User: The target is the bacterial protein ApaG: MDSFTTKTYSEITHAIRVSATPFFIDEESSHEQSQYLWAYQIRIENLSPHEVQLKRRHWEILDAYGHKQLIDGDGIIGQQPTIKPGDAIEYTSSAPLPTPSGVMQGYYVMVSNTGEELEVTIPAFSLDSPYQARIIN
The starting nanobody, numbered sequentially along its chain, is: QVQLQESGGGLVQAGGSLRLSCAVSGIIVSWYLMYWYRQAPGKQRELVAIILPEGITRYADSAKGRFTISRDNTKNTVYLQMDNLKPEDTAVYYCNARNLYNNYWGQGTQVTVSS

A model of the two together, with the target as the first chain:
Amino acid sequence: MDSFTTKTYSEITHAIRVSATPFFIDEESSHEQSQYLWAYQIRIENLSPHEVQLKRRHWEILDAYGHKQLIDGDGIIGQQPTIKPGDAIEYTSSAPLPTPSGVMQGYYVMVSNTGEELEVTIPAFSLDSPYQARIIN
Amino acid sequence: QVQLQESGGGLVQAGGSLRLSCAVSGIIVSWYLMYWYRQAPGKQRELVAIILPEGITRYADSAKGRFTISRDNTKNTVYLQMDNLKPEDTAVYYCNARNLYNNYWGQGTQVTVSS
């Protein structure tokens, strides 16, 4: 089974670039048990002149049958990183689904060093797998 | 610089237990896919366990029910608790940290299980 579906999605909001690159983890998935696992690499680049701190994350995950999962959490998995002007951070996280495909989207809530609260968009991206083409077209 | 340092290996009799540690610096372990692998002489390196950023764990069939991967984010350390050890578990055990762009390996720690 060929699994070369690494596409990078990107969006800029408030001069903050968020890039998302999902990738399917075939060896930790089971088509027979309807258990599908992705990881996704996130890069957050601060193109603004202000230092920002990531405070909260909000995700919406939609599976192939239309079921939605919402995630609302502080920071990024135990961290609330600060990003200086011109700097970037990267992290990886995971998304298990009961379907061989899905869609993710969301946003971060950041606070600038001026005290301004910013909603920074995470681009919508598809979760693709070698098994998906046979379910929905 | 990124460093992964395994410890806790050694010689143990069959049926015994060992706890391996992987102390990590230079990256945040909860932001990486963290693995334990092992390699016995003359064999291919094989996956033992994975702990995902959100804490989900997965195990190879040979490890299920006997081994437990865990993570302490405050110490930036990943563990492998190995119980009911068998001679076939004899191998060098490696800690591995991956994301899309990076693939970091430790130097390995020897586990030897005598009958």

Advisor: All structures and binding effects here are computed predictions, not measurements.

User: Tell me plainly whether E54D helps or harms the nanobody's binding.

Advisor: It harms predicted binding badly. In CDR2, E54 hydrogen-bonds to target S93 and S94, including the S94 backbone. With aspartate, no reliable binding pose emerges. The charge is the same but the side chain is one carbon shorter, so reach probably matters.

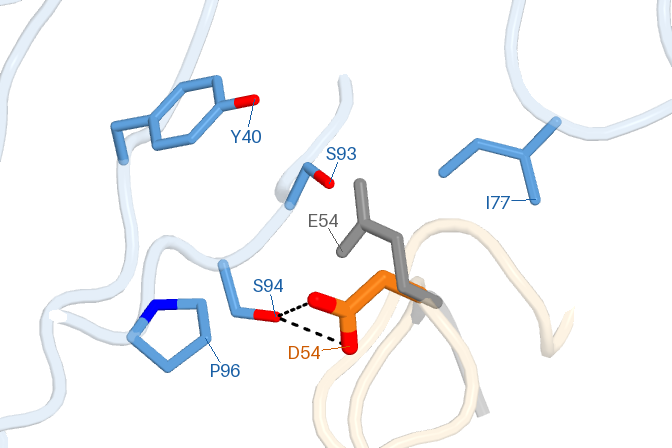
E54D near target S93 and S94, with the old side chain gray, the new one orange and target residues blue. Here and below, any dashes link polar atoms that lie close in one sampled model; the discussion ignores those that don't recur across predictions.

User: Does Y35Q make the nanobody less effective at binding?

Advisor: Yes, far less effective in the prediction. Binder Y35 only grazes target E27, yet glutamine leaves the docking uncertain. That faint contact doesn't explain so large a loss.

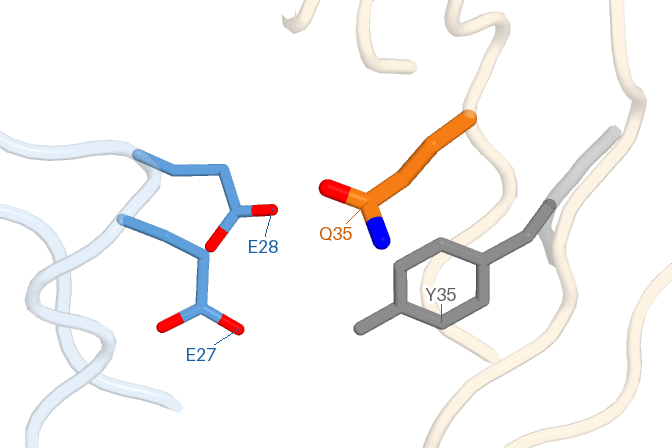
Y35Q beside target E27 and E28.

User: Is P53Q something I'd regret ordering?

Advisor: Probably; predicted binding gets worse. P53 in CDR2 rests against target T92 and S93, while the glutamine design has no dependable pose. Proline's rigid ring may help shape this loop and position neighboring E54.

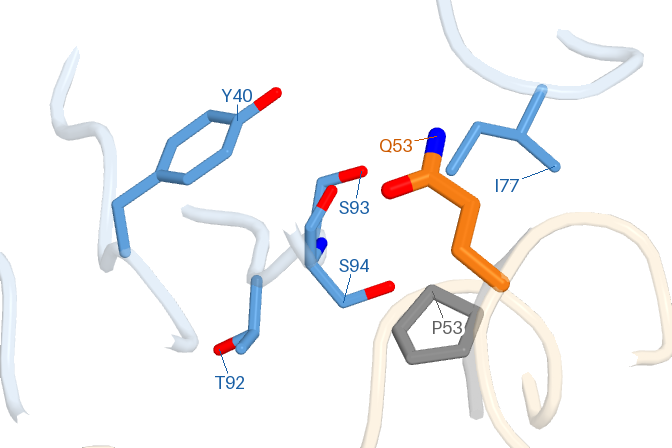
P53Q laid onto the parent's pose, near target T92, S93 and S94.

User: Could you check whether I28F+I50H gives the target a stronger partner?

Advisor: Yes, a stronger predicted partner, and it becomes the parent sequence. Binder F28 lies against target Q79, as isoleucine does. In CDR2, H50 keeps the packing against target E28 and adds a hydrogen bond, which isoleucine's side chain cannot make. Binder Y35 also gains a hydrogen bond to that glutamate. Polar partners plausibly suit its carboxylate, but this design can't separate the two changes.

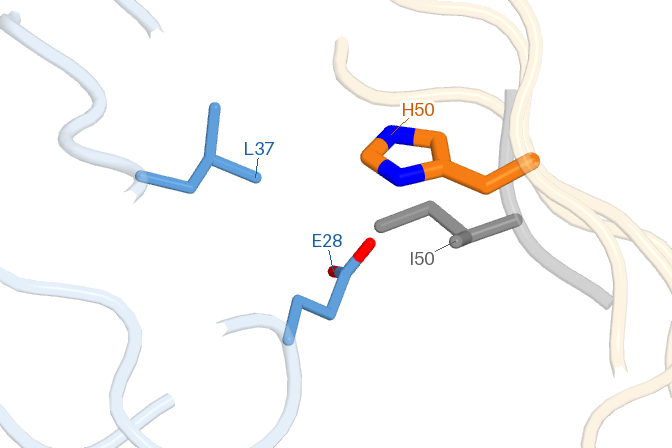
I50H beside target E28 and L37.

User: Does the S30T design retain less affinity than the parent sequence?

Advisor: No, it is predicted to hold more, and S30T is carried forward. In CDR1, both serine and threonine touch target I77 and hydrogen-bond to its backbone, so the contacts don't explain the gain. Threonine's extra methyl may steady the arrangement.

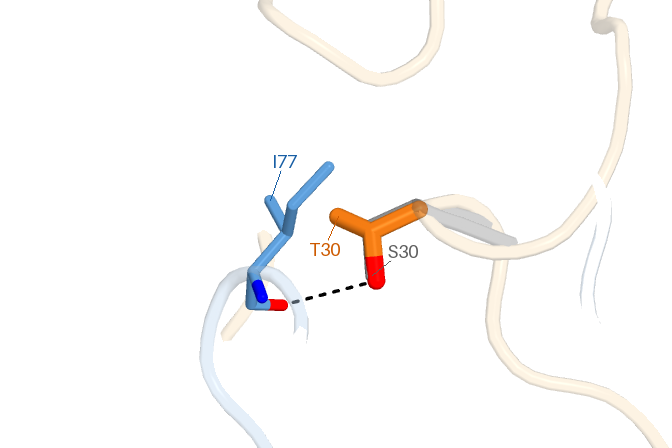
S30T beside target I77.

User: Does Y101I help or harm binding?

Advisor: It harms modelled binding greatly. Y101 in CDR3 lies against target Q41, whereas isoleucine only brushes Q41 and E90. The broad aromatic ring probably offers a surface that the shorter, branched side chain can't.

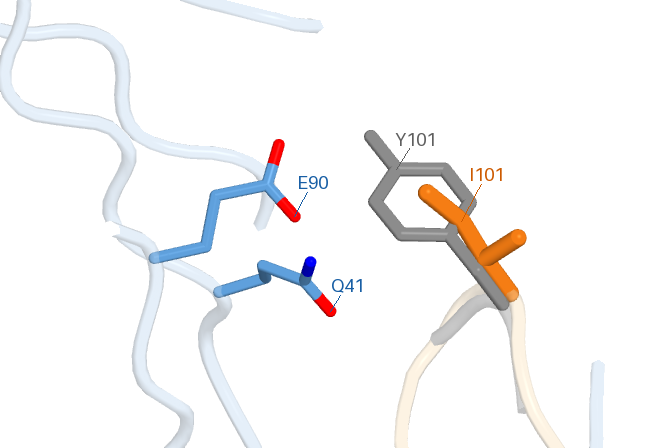
Y101I near target Q41 and E90.

User: Does L33Q+E54D render the nanobody less effective?

Advisor: Yes, it is expected to bind far less well. Binder L33 sits against target F23, A39 and T92, and E54 bonds to target S93 and S94. With both changed, no convincing complex forms. Glutamine may suit that largely nonpolar patch poorly, but E54D is already damaging alone, so the share due to L33Q is unknown.

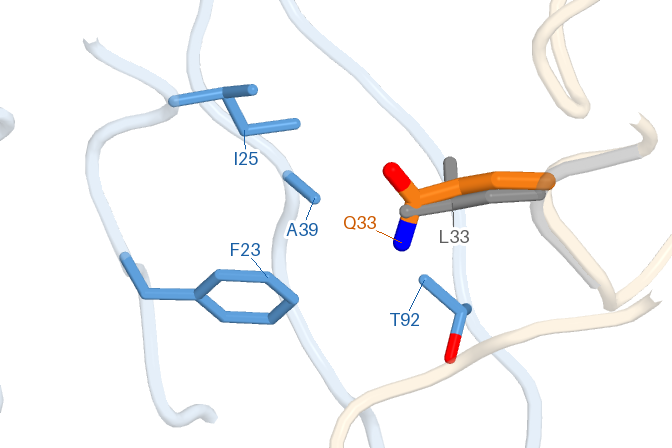
L33Q laid onto the parent's pose, among target F23, I25, A39 and T92.

User: Would I regret ordering H50Y?

Advisor: Probably; computed binding gets much worse. Like histidine, tyrosine touches and hydrogen-bonds to target E28. However, binder Y35 loses its bond to that glutamate and L33 loses contact with target F23, although I56 gains contact with target P96. The larger ring seems to disturb the surrounding fit.

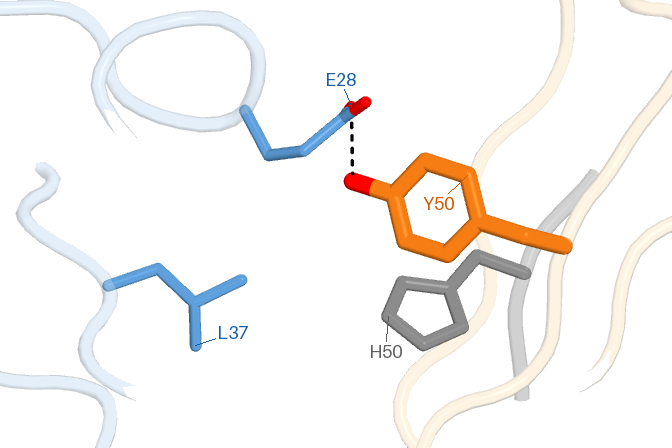
H50Y beside target E28 and L37.

User: Does F28Y+E54S give the target a stronger partner than the parent sequence?

Advisor: No, a much weaker one, by prediction. Binder Y28 keeps the packing against target Q79 and adds a hydrogen bond to it, but S54 makes no lasting contact, forfeiting the bonds to target S93 and S94. The short serine is the likelier cause, given E54D, though neither change is tested alone.

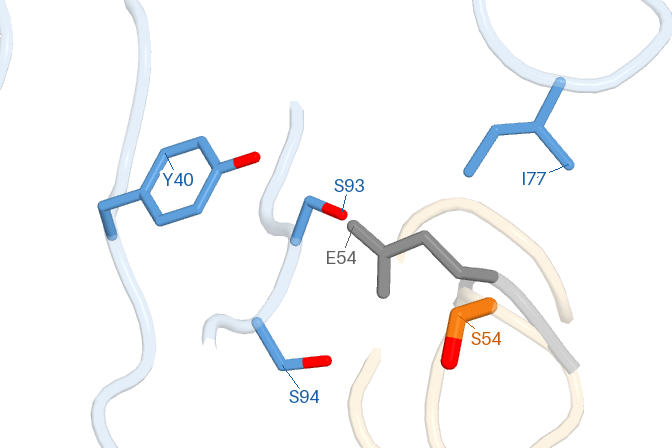
E54S near target S93 and S94.

User: Does the H50I design retain less affinity than the parent sequence?

Advisor: Yes, far less predicted affinity. The restored isoleucine hardly reaches target E28, which loses its hydrogen bonds from both H50 and Y35. Binder L33 also loses target F23, while W31 gains contact with target E90. This reversal isolates position 50 and supports histidine's part in the earlier paired gain.

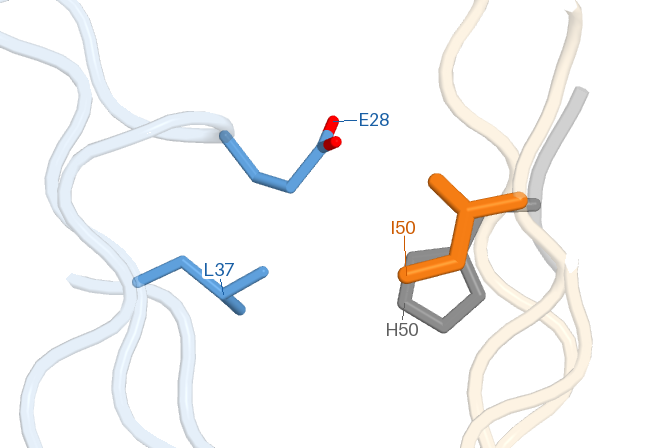
H50I beside target E28 and L37.

User: Tell me plainly whether Y35P helps or harms.

Advisor: It helps predicted binding and joins the parent sequence. Proline gives up tyrosine's packing and hydrogen bond with target E28 and has no stable target contact itself. Other binder residues step in: framework Y37 hydrogen-bonds to target E27, framework L47 meets target E28, and R58 in CDR2 forms a salt bridge with E28. Removing the bulky ring may let this acidic loop settle differently. Y35Q also removes the ring and fares badly, so proline itself or the intervening changes probably matter too.

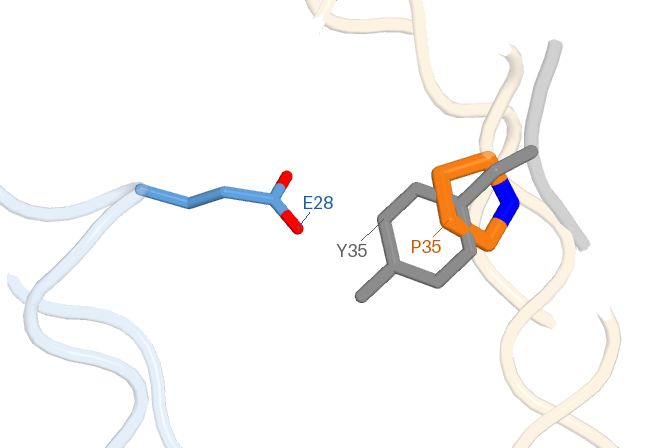
Y35P near target E28.

User: Does L100V make the nanobody less effective?

Advisor: Yes, far less effective as modelled. At this CDR3 position, both residues touch target T21, F23 and Q41 and hydrogen-bond to Q41 through their backbone. The contacts leave the loss unexplained, though the shorter valine may fill the space less snugly.

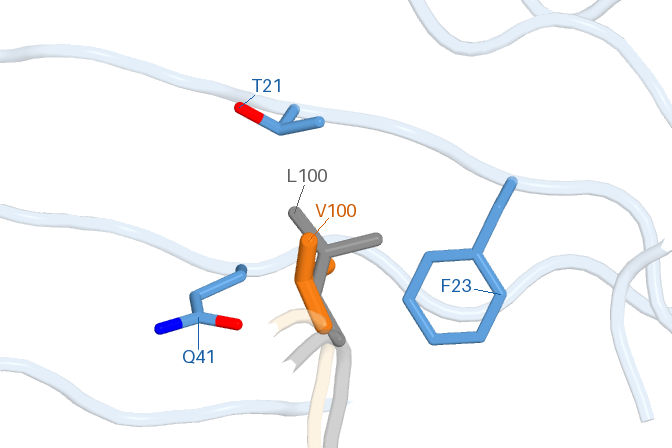
L100V among target T21, F23 and Q41.

User: Is F28T a change I'd regret ordering?

Advisor: Probably; predicted binding falls sharply. F28 in CDR1 leans on target Q79, and with threonine the nanobody can't be placed reliably. A small polar side chain presumably covers that glutamine too poorly.

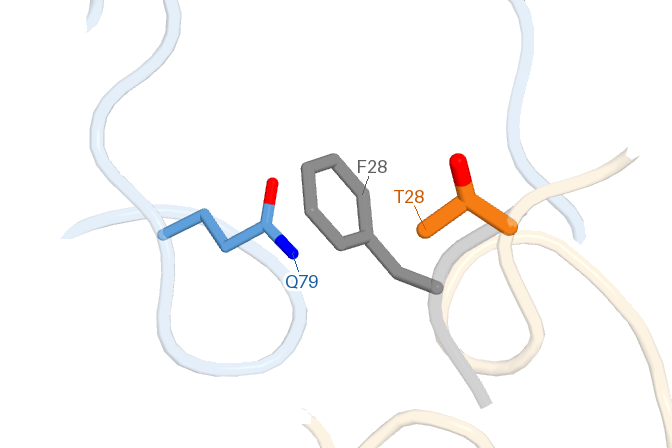
F28T near target Q79.

User: Could you check whether T30S+H50I makes a stronger partner?

Advisor: No, the computed partner is much weaker. Binder S30 keeps threonine's contacts with target I77, but I50 loses the hydrogen bond to target E28 and scarcely touches it. Binder L33, Y37 and L47 also lose contacts with target F23, E27 and E28, respectively. Both changes are unfavorable in earlier single comparisons, so both may contribute.

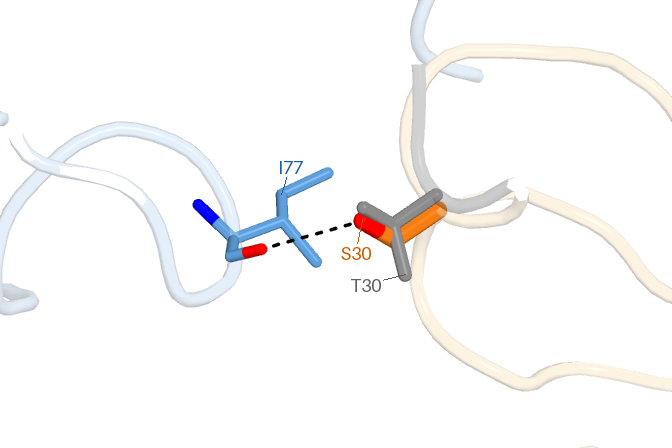
T30S beside target I77.

User: Does W31E+P53H retain less affinity than the parent sequence?

Advisor: Yes, much less is predicted. W31 in CDR1 nestles against target I76, Q79, P81 and Y91 and hydrogen-bonds to the backbones of I76 and T92. Glutamate keeps only a backbone bond to T92 and puts a negative charge near target E90. H53 trades proline's contact with target S93 for I71, A95 and a bond to the S94 backbone.

The pose shifts: binder F28, T30 and L33 lose their contacts with target Q79, I77 and F23, while T30, L33 and N73 gain new ones with target T92, S93 and I77. Lost aromatic packing and charge repulsion are plausible causes, but neither change is isolated.

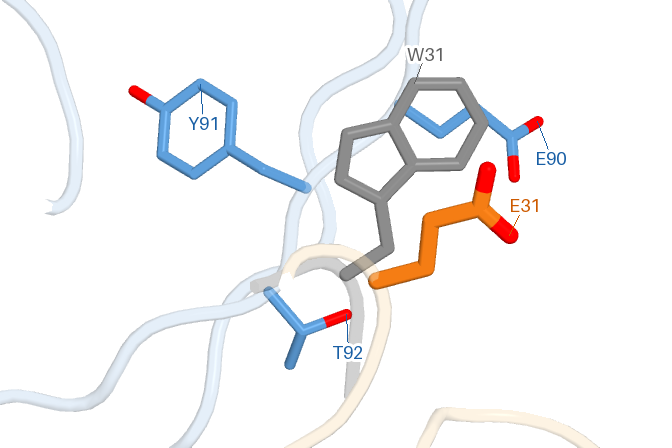
W31E near target E90, Y91 and T92, with the old binder laid onto the new pose.

User: Which design comes out best overall?

Advisor: The one carrying I28F+S30T+Y35P+I50H, predicted to bind far better than the start, with a confidently modelled interface: QVQLQESGGGLVQAGGSLRLSCAVSGIFVTWYLMPWYRQAPGKQRELVAHILPEGITRYADSAKGRFTISRDNTKNTVYLQMDNLKPEDTAVYYCNARNLYNNYWGQGTQVTVSS

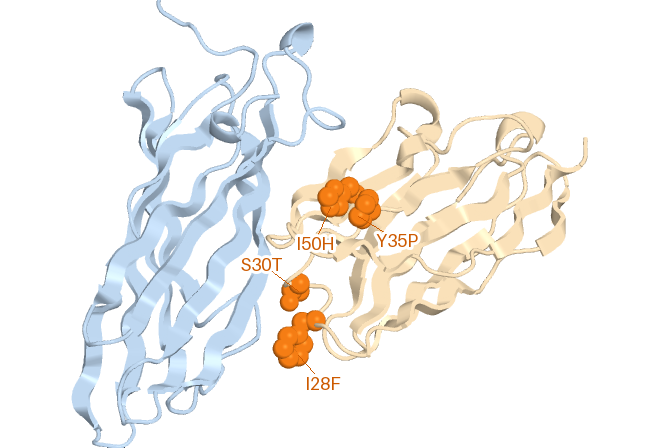
The final complex, with the target pale blue, the binder pale orange and side chains that differ from the start as orange spheres.

User: What does this target want from a binder?

Advisor: The predictions favor large side chains in CDR1, with W31 against target I76, Q79, P81 and Y91 and F28 against Q79, plus threonine at 30 beside target I77. Binder L33 and L100 supply nonpolar contact around target F23, and aromatic Y101 covers target Q41.

In CDR2, they favor proline at 53 and a glutamate at 54 long enough to reach target S94. The target's acidic E27 and E28 suit hydrogen-bond donors and positive charges, here binder Y37, H50, R58 and R98, the last two forming salt bridges with E28. In that setting, proline is preferred to tyrosine at 35.

They disfavor shorter side chains at 54, 100 and 101, threonine at 28, isoleucine or tyrosine at 50, and glutamine at 35 or 53. A negative charge at 31, close to target E90, also looks unfavorable, though that evidence comes only from a paired change.